Target, selenoprotein B of the glycine/betaine/sarcosine/D-proline reductase family (possibly a single domain): MERDRYLEQWAAWLPAALVWLAQDPPNYRDSEGTIPKPARPVLGIQRVDGPLRVALLSSSAAYDTATQPAYNEHCVIGDSSWRVFPYDLPDERIDFAHEHFDRAPARRDPELVLPRRALRATGVETTAHAISWSGYSMDWPGLLHQTIPQMVAQVKADNANAALLVPV

Starting binder, a nanobody: QVQLQESGGGLVEAGGSLRLSCLGSGLDFELYNMGWFRQAPGKEREFVASIYSVSGTKNYADSVKGRFTISRDNAKNTVYLQMSSLKPEDTAVYYCAGQRYGPYDVWGQGTQVTVSS

Co-folded model of the target and the binder:
């Protein structure tokens, strides 16, 4: 019930936000100022008994340049898609299609936004894949009902019992 | 659900041209980001080109930039790959694929392109 009402608020917000952001100049005050907020934290976290197996997820818009298209980084309404690629994908195959941060440091050293080696250096077991999304999308119903559940399903399919979320 | 069927493959001499077509059927074709991929024997399937449903933004693998052009016609539920200046290394099975959210959800059966020396 609280989850359903929260999702309804997001669904109602998006059409208005698109109108506000199509103005000249865009009305960021109303579009951002009216973003729905949960009444309280949604989920308790279960303690993990035994060794961690950690999934790595990043909002860096990372993708495998050999096998995947770039995210739609210049689209005004963003990109609600997500990517999955091998955890050990070579650095030279990784790029970032993210208009909202300076990509040059991340292109030189992907660890800054996708800390695959640093996570392993802590001694935890990592999953077979890393997961990314664009970090920007106005398609909130798609994000909430499709993208997020699909990423969670991938985390579960990789047998993770914990996740590291890296915001960018 | 979208179903995809490629056509237009065949045998062509190096330096030649081909146009691949991918016909989509089903609801919501215009909502899919569309892409072309290829796989040569013994190699992994690689990205070739994509075109977004929103904006129409096009992306190309470096190996095909300047030689291949992706386009779409939503009225005909079709995406195209115009290939020119073809090389023997372009020999592969070419696949059309569609994405709404996840990593390319719908795939065609593939069409063979063979570029002879």
């Amino acid at each position: 019930m609280e989850r359903d009402r929260y999702l309804e608020q997001w669904a109602a917000w998006l059409p208005a936000a698109l109108v506000w952001l199509a103005q000249d100049p865009p009305n960021y005050r109303d579009s951002e100022g009216t973003i729905p907020k949960p009444a309280r934290p949604v989920l308790g976290i279960q303690r993990v008994d035994g060794p961690l197996r950690v999934a790595l997820l990043s909002s860096s818009a990372a993708y495998d340049t050999a096998t995947q298209p770039a995210y739609n980084e210049h689209c005004v309404i963003g990109d609600s898609s997500w990517r999955v690629f091998p955890y050990d994908l070579p650095d030279e195959r990784i790029d970032f299609a993210h208009e909202h941060f300076d990509r040059a440091p991340a292109r030189r050293d992907p660890e800054l936004v996708l800390p695959r080696r640093a996570l392993r250096a802590t001694g935890v077991e990592t999953t077979a894949h890393a997961i990314s999304w664009s970090g920007y999308s106005m398609d909130w119903p798609g994000l909430l009902h499709q993208t997020i559940p699909q990423m969670v399903a991938q985390v579960k399919a990789d047998n993770a019992n914990a996740a590291l979320l890296v915001p960018v | 659900q979208v179903q995809l069927q490629e056509s237009g493959g065949g045998l062509v001499e190096a330096g030649g041209s081909l146009r691949l077509s991918c016909l989509g059927s089903g609801l919501d074709f215009e909502l899919y980001n569309m892409g072309w991929f290829r796989q040569a024997p013994g190699k992994e399937r690689e990205f070739v080109a994509s075109i977004y449903s929103v904006s129409g933004t096009k992306n190309y693998a470096d190996s095909v930039k300047g030689r291949f052009t992706i386009s779409r016609d939503n009225a005909k539920n079709t995406v195209y790959l115009q290939m020119s200046s073809l090389k023997p290394e372009d020999t592969a099975v070419y696949y059309c694929a569609g994405q709404r959210y996840g990593p390319y959800d719908v795939w065609g059966q593939g069409t063979q392109v063979t570029v002879s020396s």

The site centres on the target's A66–W82 loop region, with strand residue R83, loop residue D139 and helical residues R93, G142, Q146 and Q150. The binder, numbered sequentially along its chain, meets it with framework residues, CDR2 (substituted here at positions 50–59) and CDR3 (99–104). All substitutions are in the binder, and the starting design is the first baseline. Structures and binding effects, however plausible, are computed rather than measured.

## Mutant 1

Binder T57 hydrogen-bonds to target N72, while N59 grazes target A70 and Q99 grazes S81–R83. Do T57H, N59Y and Q99W leave affinity intact?

Result: No, predicted affinity actually increases, and all three substitutions enter the baseline. H57 packs on target H74 and W99 on P69. Y59 lies against both N72 and H74 and hydrogen-bonds to N72 and the E73 backbone. The larger rings probably cover more of this loop, though they share the credit.

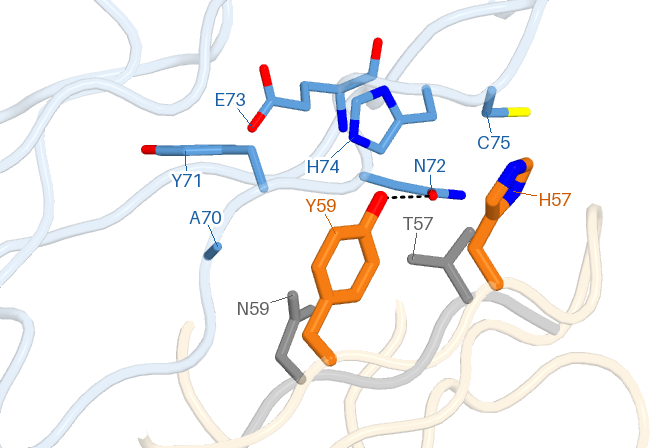
N59Y and T57H beside target A70–C75, with old side chains gray, new ones orange and target residues blue. Dashes in these pictures mark polar contacts in a single prediction; the discussion ignores those that don't recur across predictions.

## Mutant 2

Binder S50 brushes target P69, V54 rests on I77, and S55 hydrogen-bonds to N72 and touches C75. Would S50V, V54F and S55E tighten or loosen the grip?

Result: Loosen it greatly, the prediction says. No reliable binding arrangement emerges. All three side chains grow, so crowding is one possibility.

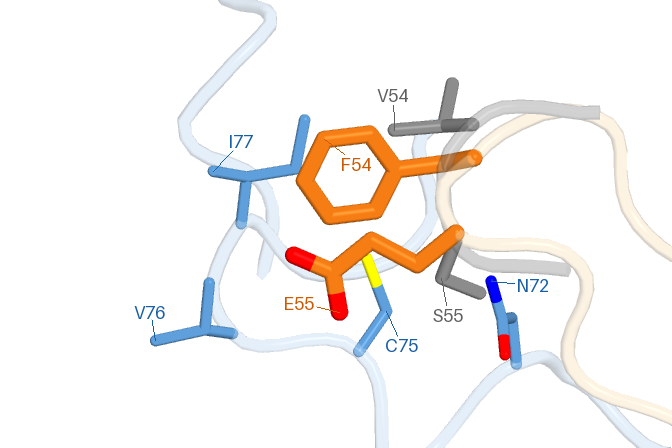
V54F and S55E overlaid on the earlier pose, near target N72, C75 and I77.

## Mutant 3

Binder Y52 packs on target N72 and hydrogen-bonds to R83 and the A70 backbone. V54 touches target I77, and Y104 touches Q68 and P69. Would the Y52E, V54I, Y104P mutant bind less well than the baseline?

Result: No, it is predicted to bind about as well, and the baseline stays. E52 hydrogen-bonds to the target's E73–C75 backbone, I54 touches C75 and I77, and P104 still meets P69. These contacts may offset the bonds lost from binder positions 52, 55 and 59.

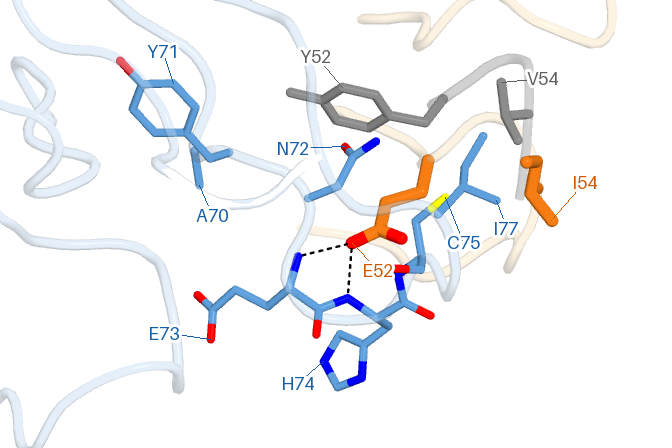
Y52E and V54I beside target A70–C75 and I77.

## Mutant 4

Binder Y101 packs on target S80, G142 and Q146, hydrogen-bonds to D139 and pairs backbones with W82. R100 skims target S81, and Y52 links A70 to R83. Do Y52F, R100K and Y101R preserve affinity?

Result: No, predicted affinity drops sharply, with no dependable pose. Phenylalanine lacks tyrosine's hydrogen-bonding hydroxyl, and flexible arginine may be a poor stand-in for a flat ring.

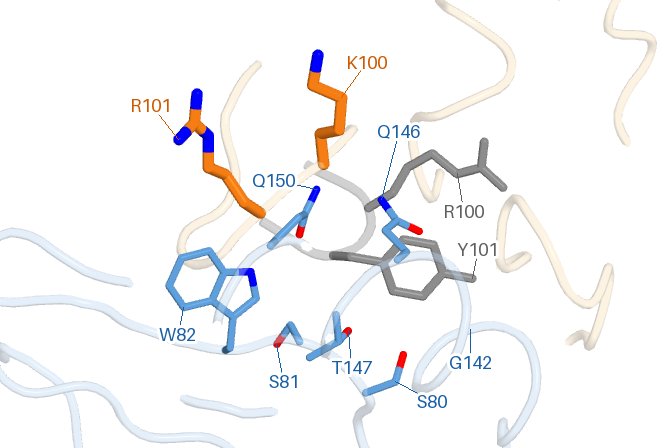
Y101R and R100K near target S80–W82, G142 and Q146.

## Mutant 5

Binder Y59 lies along target N72–H74, W99 against P69, and P103 against W82. Would Y59R, W99L and P103Y strengthen or weaken the hold?

Result: Weaken it severely, as modelled. The binder's placement becomes uncertain. Losing tryptophan's broad face or proline's rigidity could matter, but neither is tested alone.

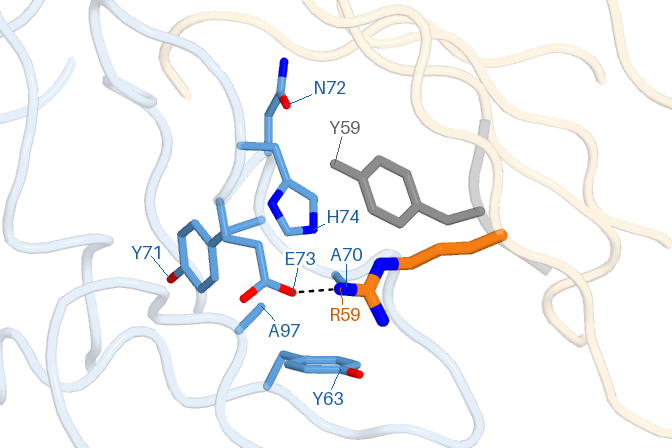
Y59R near target A70–H74.

## Mutant 6

Binder H57 touches target H74, Y59 bonds to N72 and E73, and P103 packs on W82. Would H57T, Y59N and P103E give poorer binding than the baseline?

Result: Yes, far poorer in the prediction. T57 has no lasting contact, N59 only grazes target A70, and E103 meets V84 rather than W82. Lost ring packing in both binder loops is a plausible cause.

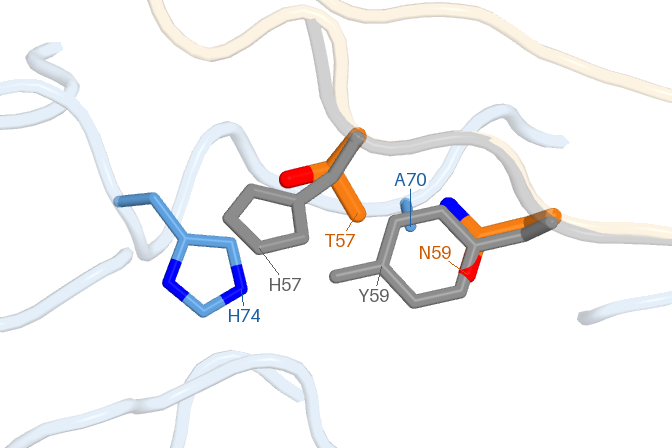
Y59N and H57T near target A70 and H74, with the old binder overlaid on the new pose.

## Mutant 7

Binder V54 sits on target I77, Y101 between S80 and Q146, and Y104 on Q68 and P69. Does affinity survive V54F, Y101I and Y104R?

Result: No, computed affinity falls steeply, and no trustworthy pose is found. Isoleucine cannot make tyrosine's bond to target D139, and V54F again accompanies a large loss, but blame cannot be divided.

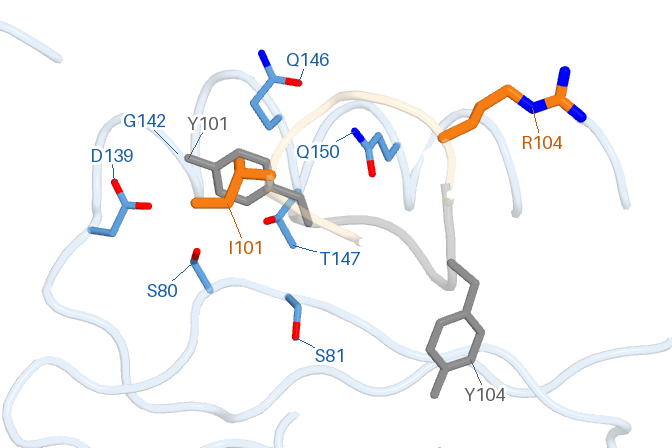
Y101I and Y104R overlaid on the earlier pose, near target S80, D139 and Q146.

## Mutant 8

Binder S50 is just within reach of target P69, S55 bonds to N72, and the G102 backbone bonds to Q150. Would S50D, S55N and G102F tighten or loosen the grip?

Result: The modelled grip is much looser, with no convincing placement. Glycine may allow a close backbone approach that phenylalanine blocks, and D50 could put a charge beside the target's nonpolar P69.

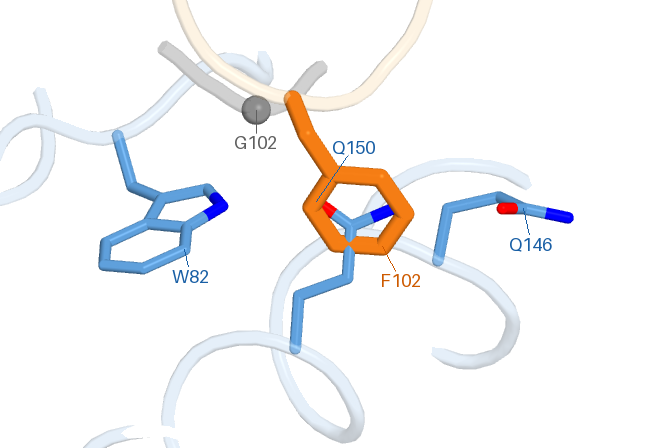
G102F overlaid on the earlier pose, near target W82, Q146 and Q150.

## Mutant 9

Binder Y52, Y59 and Y101 all combine packing with hydrogen bonds, to target residues including R83, N72 and D139 respectively. Would the Y52Q, Y59Q, Y101A mutant bind less well?

Result: Yes, it is expected to bind much less well. Q52 only packs on target N72, and Q59 shifts to P69 and A70. A101 keeps W82 and Q146 but loses S80, G142 and D139. A new salt bridge from binder R100 to target D139 apparently cannot compensate.

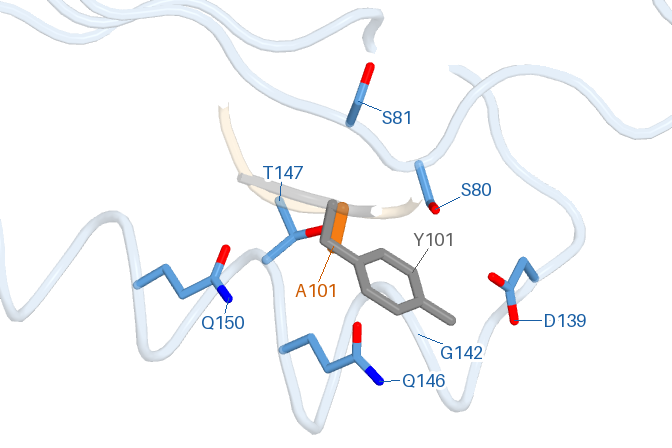
Y101A among target S80, D139, G142 and Q146.

## Mutant 10

Binder H57 packs on target H74, while Y101 and G102 hydrogen-bond to W82, D139 and Q150. Do H57L, Y101I and G102N leave affinity intact?

Result: No, predicted affinity drops a long way. L57 still touches target H74, and I101 packs on S80, Q146 and T147, but those CDR3 hydrogen bonds vanish, as does binder Y52's to target R83. Nonpolar packing alone seems insufficient here.

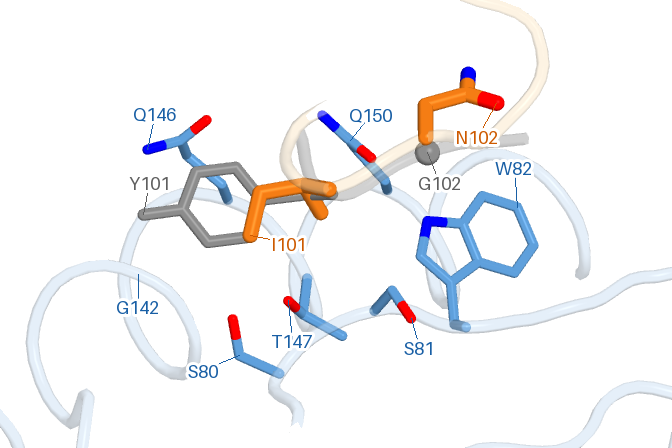
Y101I and G102N near target S80, W82, Q146 and Q150.

## Mutant 11

Binder H57 and Y59 cover target N72–H74, and P103 leans on W82. Would H57T, Y59N and P103A firm up or relax the hold?

Result: Relax it, by prediction. T57 and N59 hardly reach the target, and A103 has no steady partner. The loss is milder than in mutant 6, which differs only at position 103, suggesting that glutamate's charge or size suits this spot less than alanine does.

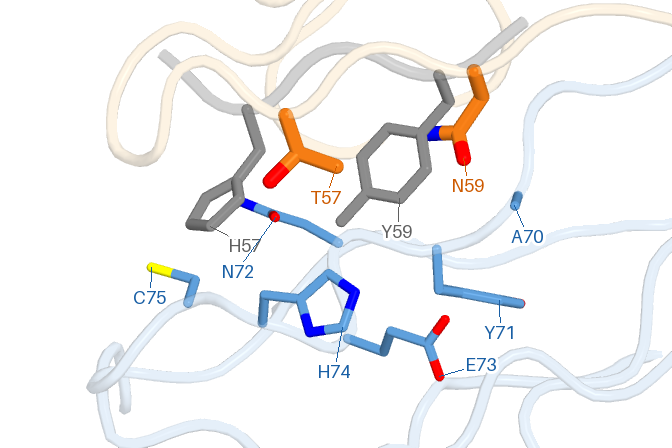
Y59N and H57T beside target A70–C75.

## Mutant 12

Binder S55 and Y59 both hydrogen-bond to target N72, and R100 skims S81. Would the S55D, Y59I, R100L mutant bind less well than the baseline?

Result: No, it is predicted to bind better, and it becomes the baseline. D55 keeps the bond to target N72, I59 packs on A70, and L100 makes no lasting contact. Binder H57 moves from target H74 to N72. The contacts do not clearly explain the gain, but they show that Y59's hydrogen bonds are dispensable in this combination.

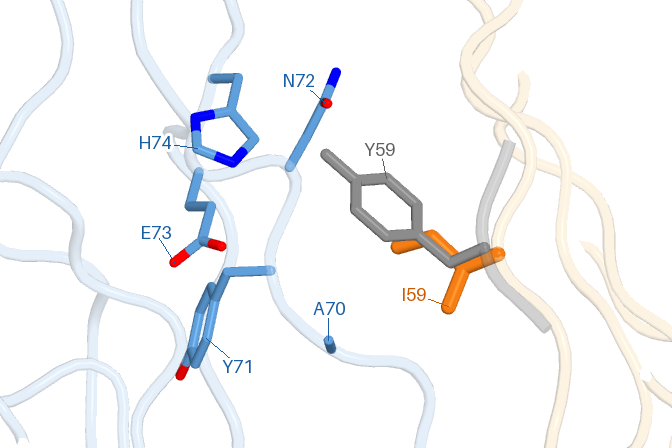
Y59I beside target A70–H74.

## Mutant 13

Binder Y52 bonds to target A70 and R83, Y101 bonds to W82 and D139, and Y104 packs on P69. Is affinity maintained with Y52F, Y101S and Y104F?

Result: No, modelled affinity plunges. The binder shifts, and none of the new residues holds a steady contact. Keeping rings at 52 and 104 apparently cannot make up for losing their hydroxyls together with the whole ring at 101.

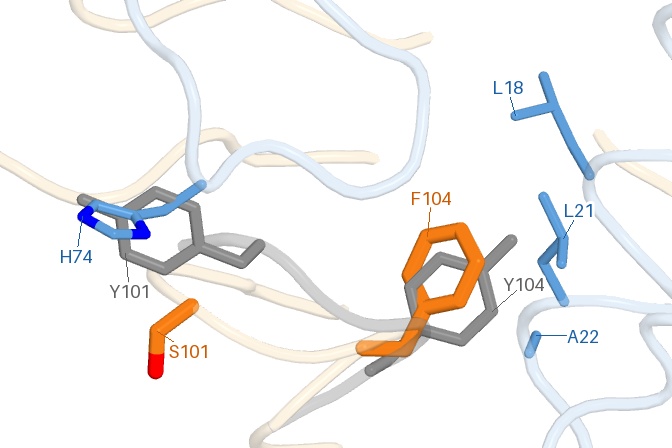
Y101S and Y104F with target L18, L21, A22 and H74, the old binder overlaid on the new pose.

## Mutant 14

Binder Y52 links target A70, N72 and R83, while H57 packs on N72 and I59 on A70. Would Y52V, H57R and I59D tighten or loosen the grip?

Result: Loosen it greatly, according to the prediction. V52 and R57 touch target N72, and D59 bonds to the A70 backbone. Valine, unlike tyrosine or glutamate, offers no side-chain hydrogen bonds, which may contribute.

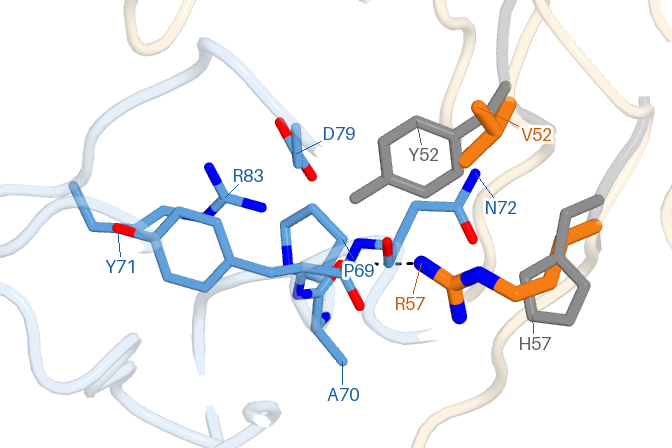
Y52V and H57R near target A70, N72 and R83.

## Mutant 15

Binder D55 and H57 both engage target N72, and Y104 rests on P69. Would D55L, H57L and Y104S bind less well than the baseline?

Result: Yes, far less well in the computation, with no credible pose. Leucines may be poor partners for the N72 amide, and serine offers P69 little surface.

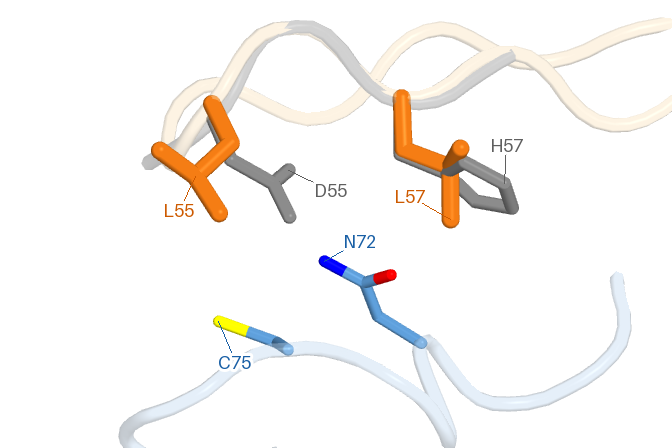
D55L and H57L overlaid on the earlier pose, near target N72 and C75.

## Mutant 16

Binder Y52 reaches target R83, Y101 reaches D139, and Y104 covers P69. Do Y52V, Y101V and Y104T preserve affinity?

Result: No, expected affinity falls drastically, and the placement is unresolved. Short, branched side chains probably cannot span the same gaps.

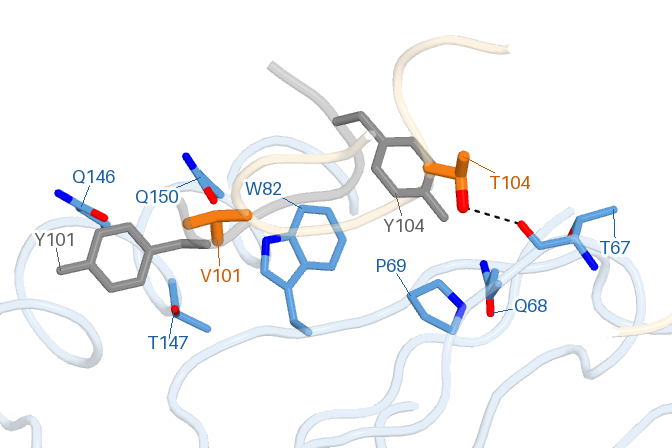
Y101V and Y104T near target P69, W82 and Q146.

## Mutant 17

Binder Y101, G102 and P103 fit against target W82, Q146 and Q150. Would Y101G, G102L and P103G strengthen or weaken the hold?

Result: The predicted hold is far weaker, with no reliable arrangement. Glycines remove packing surface and may make CDR3 floppy, while leucine adds bulk where there was none.

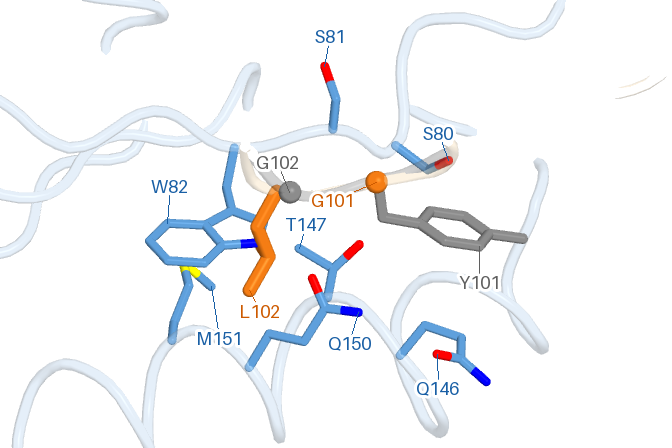
Y101G and G102L overlaid on the earlier pose, near target W82, Q146 and Q150.

## Mutant 18

Binder V54 packs on target C75 and I77, while D55 bonds to N72 and H57 lies against it. Would the V54I, D55S, H57T mutant bind less well?

Result: Yes, less well by prediction. I54 keeps target I77 but loses C75, and S55 and T57 both hydrogen-bond to N72. The added bond may not repay the lost packing.

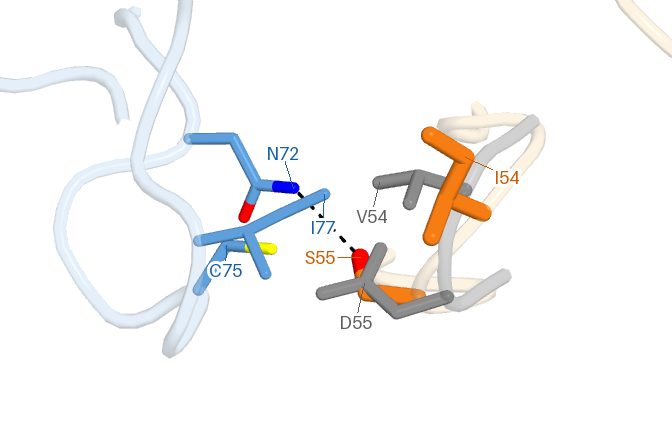
V54I and D55S near target N72, C75 and I77.

## What the target wants

The best design is mutant 12, predicted to bind far better than the start. It carries S55D, T57H, N59I, Q99W and R100L.

Final binder: QVQLQESGGGLVEAGGSLRLSCLGSGLDFELYNMGWFRQAPGKEREFVASIYSVDGHKIYADSVKGRFTISRDNAKNTVYLQMSSLKPEDTAVYYCAGWLYGPYDVWGQGTQVTVSS

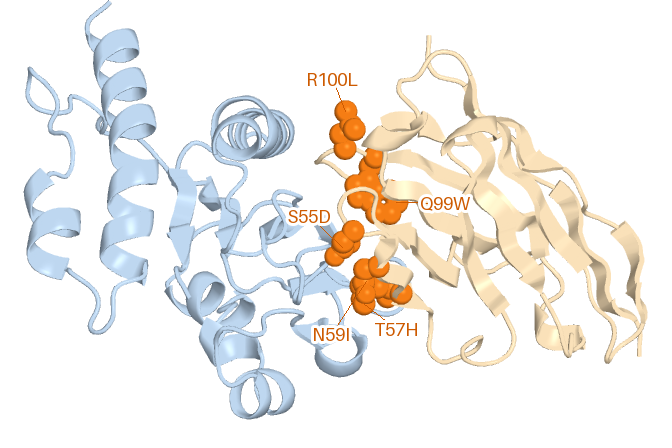
The final complex, with the target pale blue, the binder pale orange and side chains that differ from the start as orange spheres.

The predictions favor surrounding target P69 with aromatic rings: binder F37, F47, W99 and Y104, although proline at 104 is tolerated in one combination. Binder F47 also pairs backbones with target A66, and E44 forms a salt bridge with R93; these framework positions are untested.

In CDR2, they favor a hydrogen-bonding side chain at 52, tyrosine or possibly glutamate, and a compact nonpolar one at 54 against target C75 and I77. Aspartate at 55 and histidine at 57 engage target N72, with isoleucine at 59 on A70.

In CDR3, they favor keeping Y101, G102 and P103, which together supply packing and hydrogen bonds across target W82, D139, Q146 and Q150. Every mutant altering this stretch is predicted to bind worse. Also disfavored are bulk at 54 or 102, nonpolar residues at 52 and glutamate at 103, though these lessons come from combined substitutions.